Substitutions in a nanobody against a Sulfolobaceae methyltransferase

A lysine on a helix, next to a largely hydrophobic strand, marks this site on the target, a type 11 methyltransferase from Sulfolobaceae. The binder is a 122-residue nanobody. Every structure and every effect on binding described here is computed, not measured.

Target sequence: MEVRVTDEELKVVYDDIPKSYDRANRLMSFNQDVKWRAELVKSILTFNSSPKTVLDVASGKGELSYVFKKFKKDVEPILLDYSENMLESSLINGERVQGSFDALPFRDDVFDVVMSSFALHASDDIEKAVKEMARVSKGLVGFIAMGKPDSKVKRLYLGIYLHFIMPYISFLAGGRPRDYKFIFYIFKKLYPNSFYKSLFSKLLQVMIYKEKSLNLFYFVIGNKLQKRS

Starting nanobody: DVQLVESGGGSVQAGGSLRLSCAASGRIDSNDYIAWFRQAPGKEREFVVAIDWSGGGTSYADSVKGRFTISVDNAKDTVYLQMNSLKPEDTAVYYCAADDNFNVRPGGWKYWGLGTQVTVSS

Predicted starting complex, target first:
């Protein structure tokens, strides 16, 4: 059965969202960022309904973990981010760890769930980051990140949006356009989604793969690969 | 719209082989996944195998890995499932499915065939 976020579930998340919620993710996702985080969490919970240990990698202010707690109030995700300022501005009271997602400061097989949203595309080495997420996981890994459509027409449209339109809208909405200036640069450097789809299939036992928003984002849930005998 | 027609089902003794075909018609592009699911009497429909239509990556359920092989003939718009070393627990109705997203669960798939019966006797 396909996991869907109901309007009632989404309303609960929206009604309680703190004002400090990240505007950048909202603009890049065309205002679907909260819905997709909820979909990611709900989908993860269909594969493990009672996780005890959860890691939020490149957590920012804990936006994904905030959504996670709306579905599982008794679990406190651990937040990992490179930025001390992001961790200090956390939306939740969970444990905070400063670290790089290319070299997670945890032993193998610690977490029931390892998750990340809207962050992996900024990694210098996405393969290494996903390997580290799988390494510290006991099984489940889930993430959403920016990719690049295989279609050249969609690339052109999204390139114009990310380079010109999104910074302008951000400025009009009271944001700082310079906070978005390198998003287009990252977009240009990314491989097409078909490359990442193939890569993730080698690194994980992929259980869900989706693309969203004119194929600008990929959504992945997978299990850690089992050792071969 | 995509239309899927399975064929190749039948009865075989344990240890035998069958090859299922899924003929696709209508609009199929390189982003689509084609999968086989199966449903034994009284059980939920379960994932067997999937392939990217362009012949990309494949994903097999653990219970069939090493015994079943999926392949694509783009010239005939047909996906094949070669089933070797068949066991009585492989007895089920086998369904072909298509979608532009991959999901191990049947509820994540838009298009389905009507199914073909596979029976493996002891």
């Amino acid at each position: 059965m396909e996991v869907r976020v109901t309007d009632e579930e989404l309303k609960v998340v929206y009604d309680d969202i703190p004002k400090s919620y990240d505007r950048a993710n909202r603009l890049m996702s065309f205002n679907q960022d909260v819905k997709w985080r909820a979909e990611l969490v709900k989908s993860i919970l269909t594969f493990n309904s009672s996780p005890k240990t959860v890691l939020d990698v490149a957590s920012g202010k804990g936006e994904l973990s905030y959504v996670f707690k709306k579905f599982k109030k008794d679990v406190e995700p651990i937040l990992l981010d490179y930025s001390e300022n992001m961790l200090e501005s956390s939306l939740i009271n969970g444990e905070r760890v400063q670290g790089s997602f290319d070299a997670l400061p945890f032993r193998d097989d610690v977490f029931d769930v390892v998750m990340s949203s809207f962050a992996l595309h900024a990694s210098d080495d996405i393969e290494k980051a996903v390997k580290e997420m799988a390494r510290v996981s006991k099984g489940l890994v889930g993430f959403i990140a920016m990719g690049k459509p295989d279609s050249k027409v969609k690339r052109l449209y999204l390139g114009i949006y990310l380079h010109f339109i999104m910074p302008y809208i951000s400025f009009l909405a009271g944001g700082r356009p310079r906070d978005y200036k390198f998003i287009f640069y990252i977009f240009k450097k990314l491989y097409p989604n078909s490359f990442y789809k193939s890569l993730f299939s080698k690194l994980l036992q992929v259980m869900i793969y989706k693309e969203k928003s004119l194929n600008l984002f990929y959504f992945v849930i997978g299990n850690k690969l089992q050792k071969r005998s | 719209d995509v239309q899927l027609v399975e064929s190749g089902g039948g009865s075989v003794q344990a240890g035998g082989s069958l090859r299922l075909s899924c003929a696709a018609s209508g609009r199929i592009d390189s982003n689509d996944y084609i999968a086989w699911f199966r449903q034994a009497p009284g059980k939920e429909r379960e994932f067997v195998v999937a392939i990217d239509w362009s012949g990309g990556g494949t994903s097999y359920a653990d219970s069939v890995k090493g015994r079943f092989t999926i392949s694509v003939d783009n010239a005939k718009d047909t996906v094949y499932l070669q089933m070797n070393s068949l066991k009585p627990e492989d007895t089920a109705v086998y369904y072909c499915a298509a979608d532009d997203n991959f999901n191990v669960r049947p509820g994540g798939w838009k298009y389905w065939g009507l199914g073909t019966q596979v029976t493996v006797s002891s």

Numbering runs sequentially along each chain, not by an antibody scheme. The target's lysine is K197, and its strand spans Q205 to E211. The nanobody's CDR3 loop lies along that strand and reaches target helix residues T46 and F47. Each mutant is compared with the parent sequence, meaning the best design so far.

1. In CDR3, the binder's N103 rests against target I208. How is binding affected by N103S? Negatively, the prediction says. The mutant has no reliable placement on the target, so although serine is shorter than asparagine, the contacts cannot show whether lost reach is the cause.

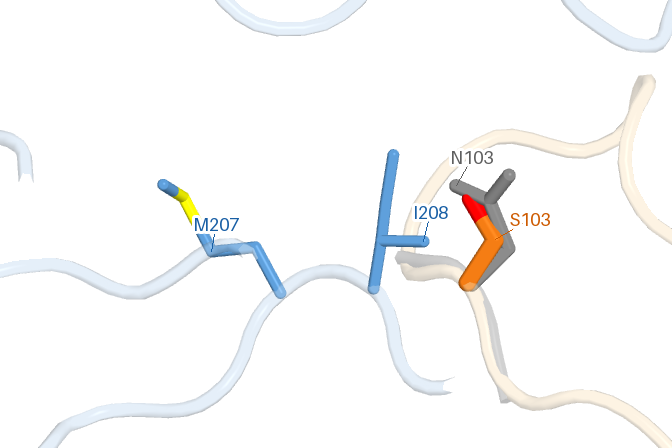
N103S beside target M207 and I208, with the old side chain gray, the new one orange and target residues blue. These views use one predicted model apiece and draw its polar contacts as dashes; a bond that most other predictions lack is treated as absent in the text.

2. The binder's D52, in CDR2, forms a salt bridge with target K197. Is the D52Y mutant likely to gain or lose affinity? It is predicted to lose a great deal, and no dependable complex emerges. Tyrosine removes the negative charge that pairs with the lysine and adds a bulky ring, either of which could be responsible.

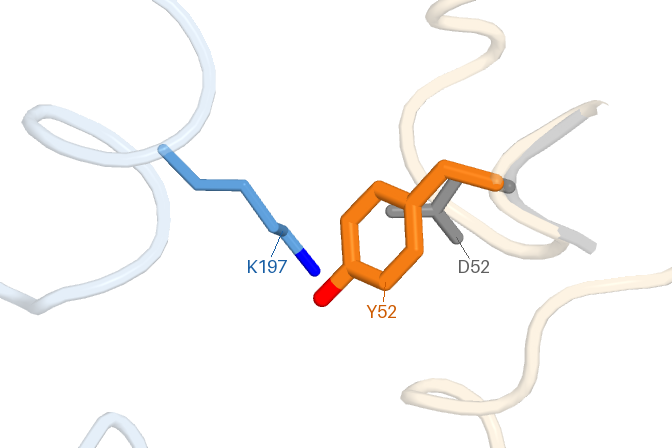
D52Y laid onto the parent's pose, with target K197.

3. G107, in the binder's CDR3, shares a backbone hydrogen bond with target E2. True or false: G107L makes the nanobody a weaker binder. True, it is predicted to become weaker, and its position on the target turns uncertain. Leucine can make the same backbone bond in principle, so the loop may need glycine's flexibility or small size here.

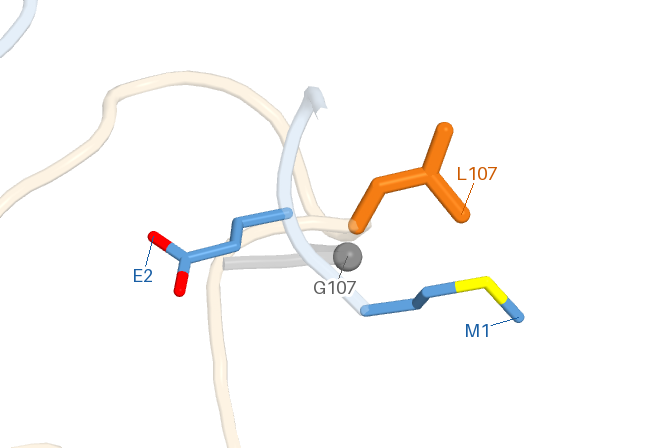
G107L with target M1 and E2.

4. The binder's R105, in CDR3, lies against target T46 and F47 and hydrogen-bonds to the T46 backbone. How does R105L change affinity? It is expected to raise it. Leucine gives up the hydrogen bond but still touches both residues, which suggests that a nonpolar side chain suits the threonine methyl group and phenyl ring better than a long, charged one. R105L joins the parent sequence.

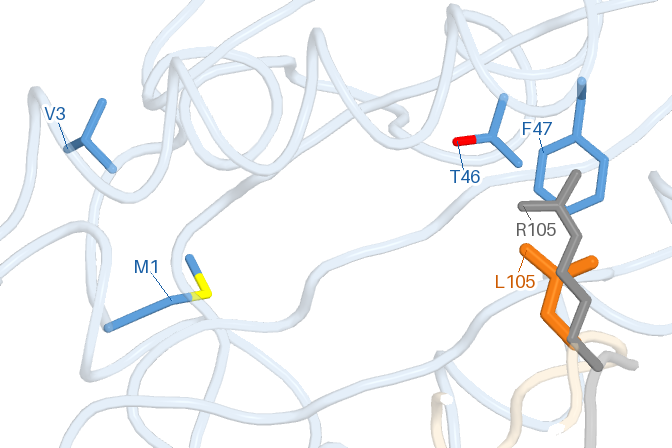
R105L with target M1, V3, T46 and F47.

5. Suppose N103L replaces the CDR3 asparagine that touches target I208. What happens to binding? Predicted binding drops sharply, with no trustworthy bound arrangement. Leucine might seem a natural partner for isoleucine, but a hydrophobic neighbour does not guarantee a fit, and the contacts leave this loss unexplained.

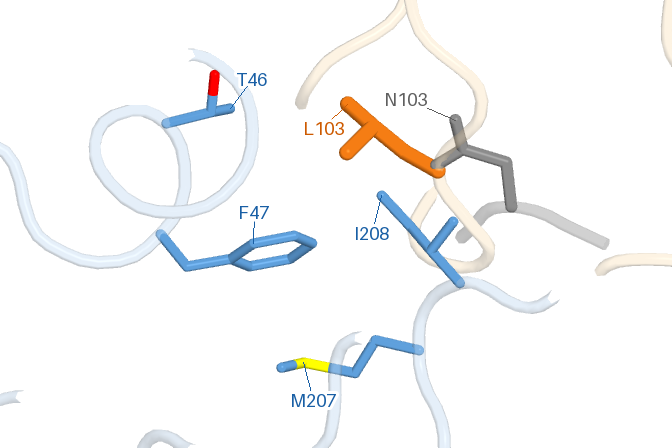
N103L with target T46, F47, M207 and I208.

6. G57, in the binder's CDR2, makes no lasting contact with the target. How is binding affected by G57F? Positively, in the computed complex. The new ring lies against target K197 and V206. Elsewhere, binder K65 gains a hydrogen bond to target Q205, and binder F102 gains packing against target Y209. The ring probably helps by covering the valine and the lysine's hydrocarbon stem, which glycine cannot reach. G57F is carried forward alongside R105L.

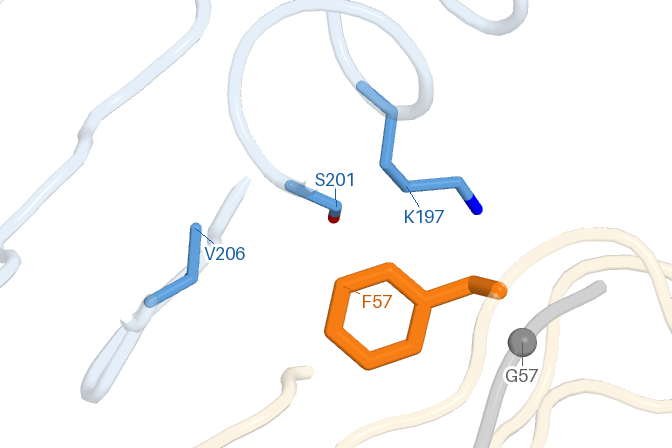
G57F with target K197, S201 and V206.

7. The binder's F57 now touches target K197 and V206. Assess whether the F57I mutant gains or loses affinity. It is predicted to lose affinity. Isoleucine contacts target K197 and S198 but no longer V206, and the bond from binder K65 to target Q205 disappears. A shorter, branched side chain may cover this surface less well than a flat ring.

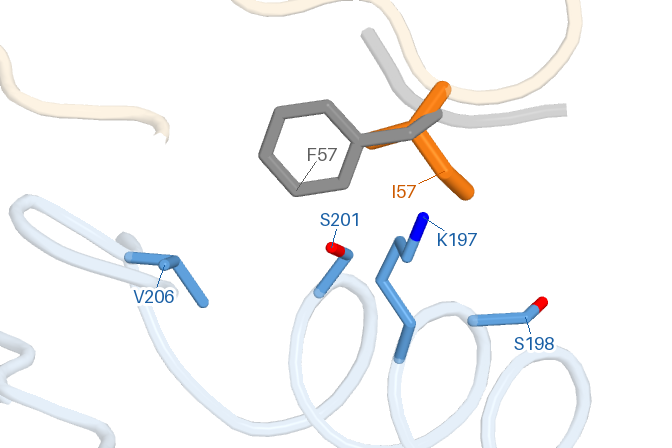
F57I with target K197, S198, S201 and V206.

8. N101, in the binder's CDR3, leans on target K210. True or false: N101P weakens binding. True, and the predicted loss is large, with no convincing fit to the target. Proline removes the side-chain amide and restricts the backbone, so one possibility is that the loop depends on a shape that asparagine supports.

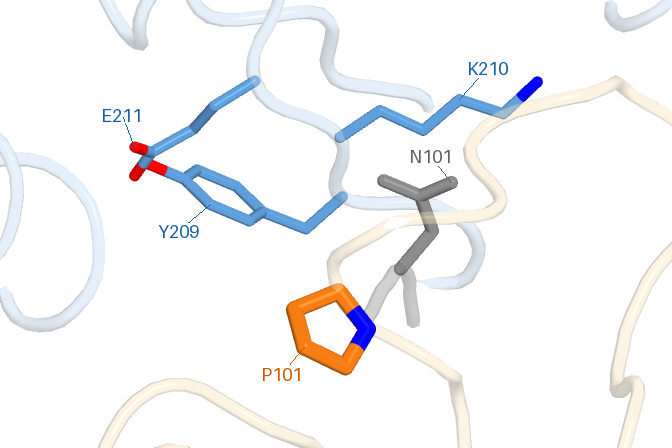
N101P overlaid on the parent's pose, with target Y209, K210 and E211.

9. The binder's S59, in CDR2, only grazes target Q205 and V206. How does S59L change affinity? It is expected to lower it greatly. Leucine makes fuller contact with target V206, but binder K65 loses its hydrogen bond to target Q205. The added bulk may disturb polar contacts at this end of the strand, costing more than the packing returns.

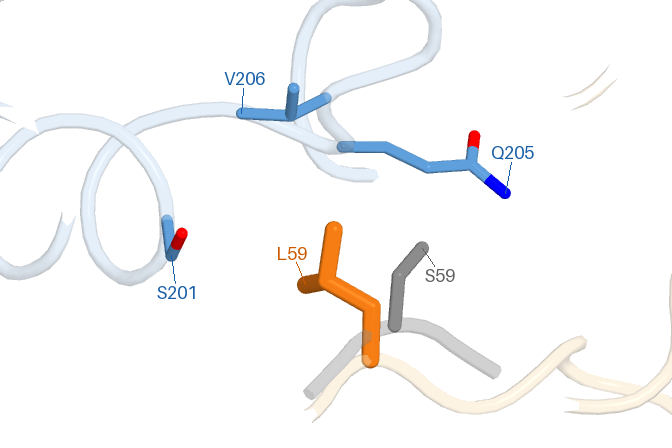
S59L with target S201, Q205 and V206.

10. Suppose N103W puts tryptophan where the binder's asparagine meets target I208. What happens to binding? Predicted binding stays about where it is. The ring only brushes target M207 and I208. Hydrogen bonds appear from the binder's G56 backbone to target S198 and from binder S59 to the target's V206 backbone, while binder K65 loses its bond to target Q205. These changes may offset one another, and the parent sequence keeps N103.

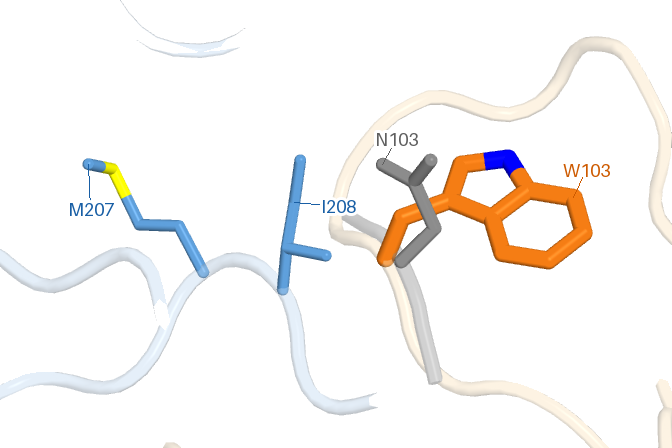
N103W with target M207 and I208.

11. V104, in the binder's CDR3, sits against target F47 and M207 and shares a backbone hydrogen bond with M207. How is binding affected by V104H? Negatively, by prediction. Histidine keeps both interactions with M207 and adds a hydrogen bond to the target's V206 backbone, as does binder S59, but the F47 contact is gone. Valine's nonpolar fit is apparently worth more than the added bonds.

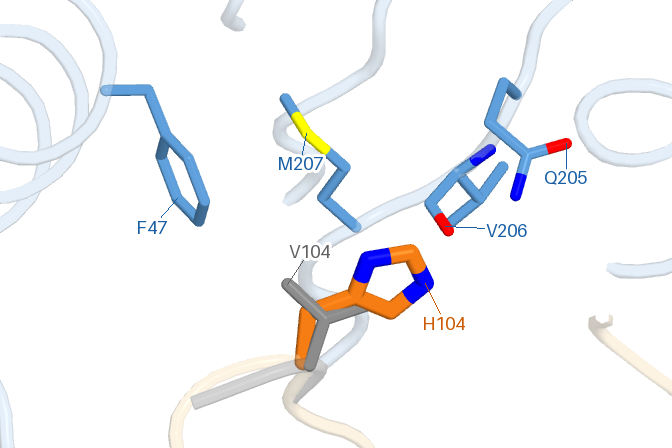
V104H with target F47, Q205, V206 and M207.

12. The binder's Y33, in CDR1, hydrogen-bonds to target K197. Is the Y33F mutant likely to gain or lose affinity? It is predicted to gain a great deal. Phenylalanine settles against target K197 and Y209, while binder N31 gains hydrogen bonds to target D150 and, through both side chain and backbone, to K197. Removing the hydroxyl plausibly lets the ring pack and frees the lysine for new partners. Y33F joins G57F and R105L in the parent sequence.

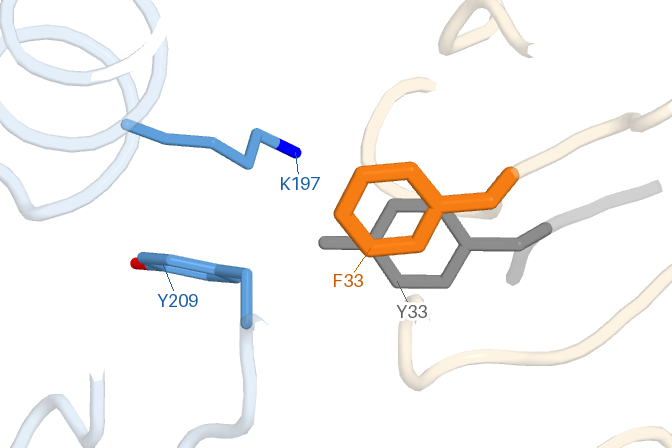
Y33F with target K197 and Y209.

13. T58, in the binder's CDR2, has only a glancing contact with target S201. True or false: T58N makes a weaker binder. False; modelled binding hardly shifts. Asparagine touches S201 just as lightly, so neither side chain seems to contribute much. The substitution is not kept.

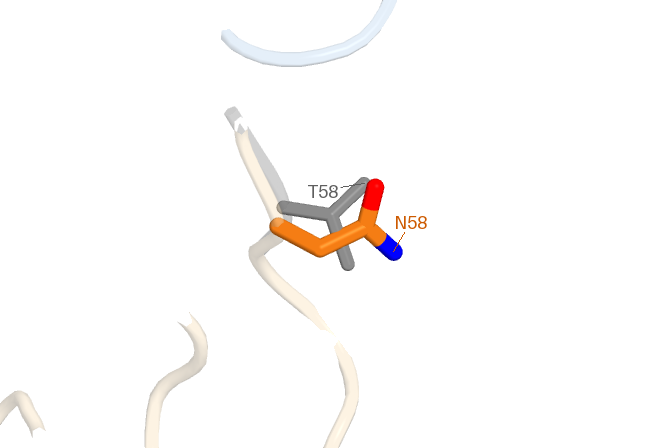
T58N, with no target residue near enough to be drawn.

14. In the current parent sequence, F57 contacts target K197, S201 and V206. How does F57L change affinity? It is expected to lower it. Leucine keeps K197 and V206 and trades S201 for target Y209. Binder F33 no longer rests on target K197, and backbone hydrogen bonds are lost from binder N31 to K197 and from binder G56 to target S198. The ring at position 57 may therefore help seat both CDR1 and CDR2.

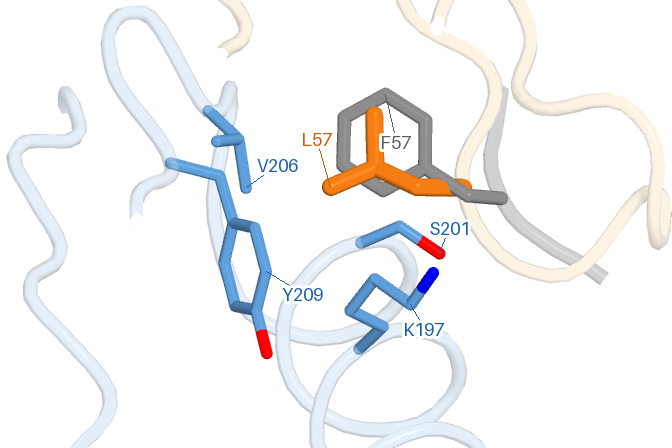
F57L with target K197, S201, V206 and Y209.

15. The binder's F102, in CDR3, touches target V206, M207, I208 and Y209 and shares a backbone hydrogen bond with Y209. If F102P is introduced, what happens to binding? Predicted binding falls steeply, and the complex cannot be placed with confidence. Proline has neither an aromatic ring nor a backbone NH, so it probably disrupts both the packing and the pairing with the strand.

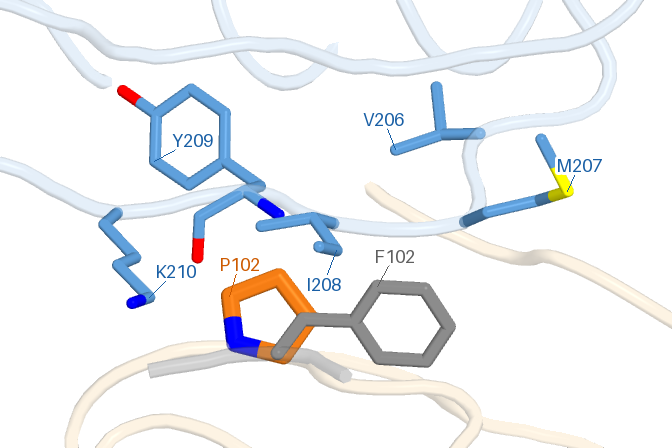
F102P laid onto the parent's pose, with target V206 through K210.

16. The binder's N101 still rests against target K210. How is binding affected by N101Y? Very negatively, in the prediction, which yields no reliable binding geometry. Since tyrosine and proline differ so much and both fare badly, asparagine's compact, polar side chain may be what matters, though its contact alone does not show why.

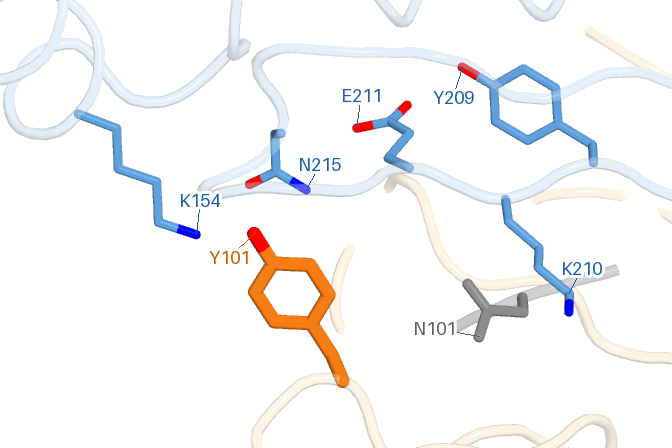
N101Y overlaid on the parent's pose, with target K154, Y209, K210, E211 and N215.

17. The binder's N103 remains in contact with target I208. Assess whether the N103Y mutant gains or loses affinity. Likely neither; predicted affinity holds. Tyrosine also lies against I208, and the substitution is not kept. This position accepts tyrosine and tryptophan but not serine or leucine, a pattern that neither size nor hydrophobicity alone explains.

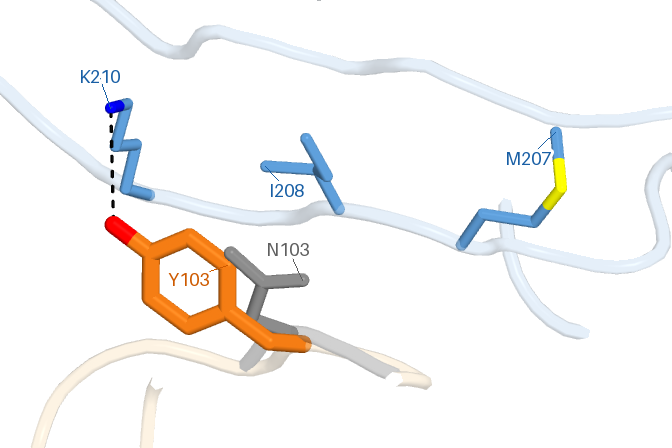
N103Y with target M207, I208 and K210.

The best design carries Y33F, G57F and R105L. It is predicted to bind far better than the starting nanobody, and its interface is modelled with confidence.

Final nanobody: DVQLVESGGGSVQAGGSLRLSCAASGRIDSNDFIAWFRQAPGKEREFVVAIDWSGGFTSYADSVKGRFTISVDNAKDTVYLQMNSLKPEDTAVYYCAADDNFNVLPGGWKYWGLGTQVTVSS

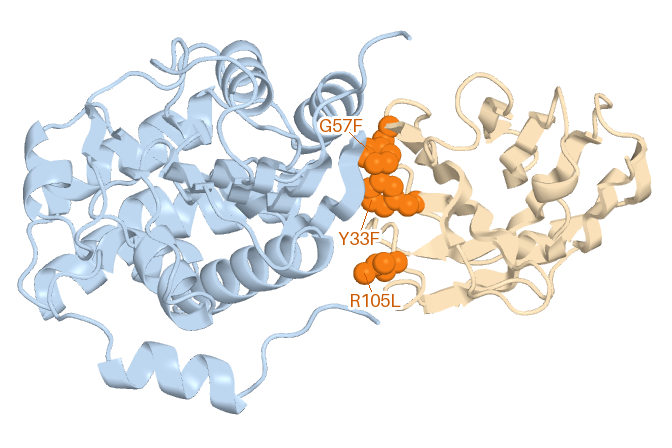
The whole final complex, with the target pale blue, the binder pale orange and the side chains from Y33F, G57F and R105L as orange spheres.

Around target K197, the predictions favor a mix of charge, hydrogen bonds and aromatic cover. The binder's D52 supplies the salt bridge, N31 the hydrogen bonds, and F33 and F57 the rings. Phenylalanine is preferred to tyrosine at position 33, and to glycine, isoleucine or leucine at 57.

Along the target strand, they favor backbone pairing backed by nonpolar side chains, with binder F102 bonded to target Y209 and binder V104 to target M207. Small polar residues suit the flanks, namely binder S59 by target V206 and binder N101 by target K210. Binder position 103 takes asparagine, tyrosine or tryptophan. Leucine is preferred to arginine at 105 and glycine to leucine at 107, although neither position is among the final model's main contacts.

The predictions argue against proline at binder position 101 or 102, tyrosine at 52 or 101, leucine at 59, serine or leucine at 103, and histidine at 104. They favor judging each substitution across the whole interface, since a new contact at one position can cost a more useful one nearby.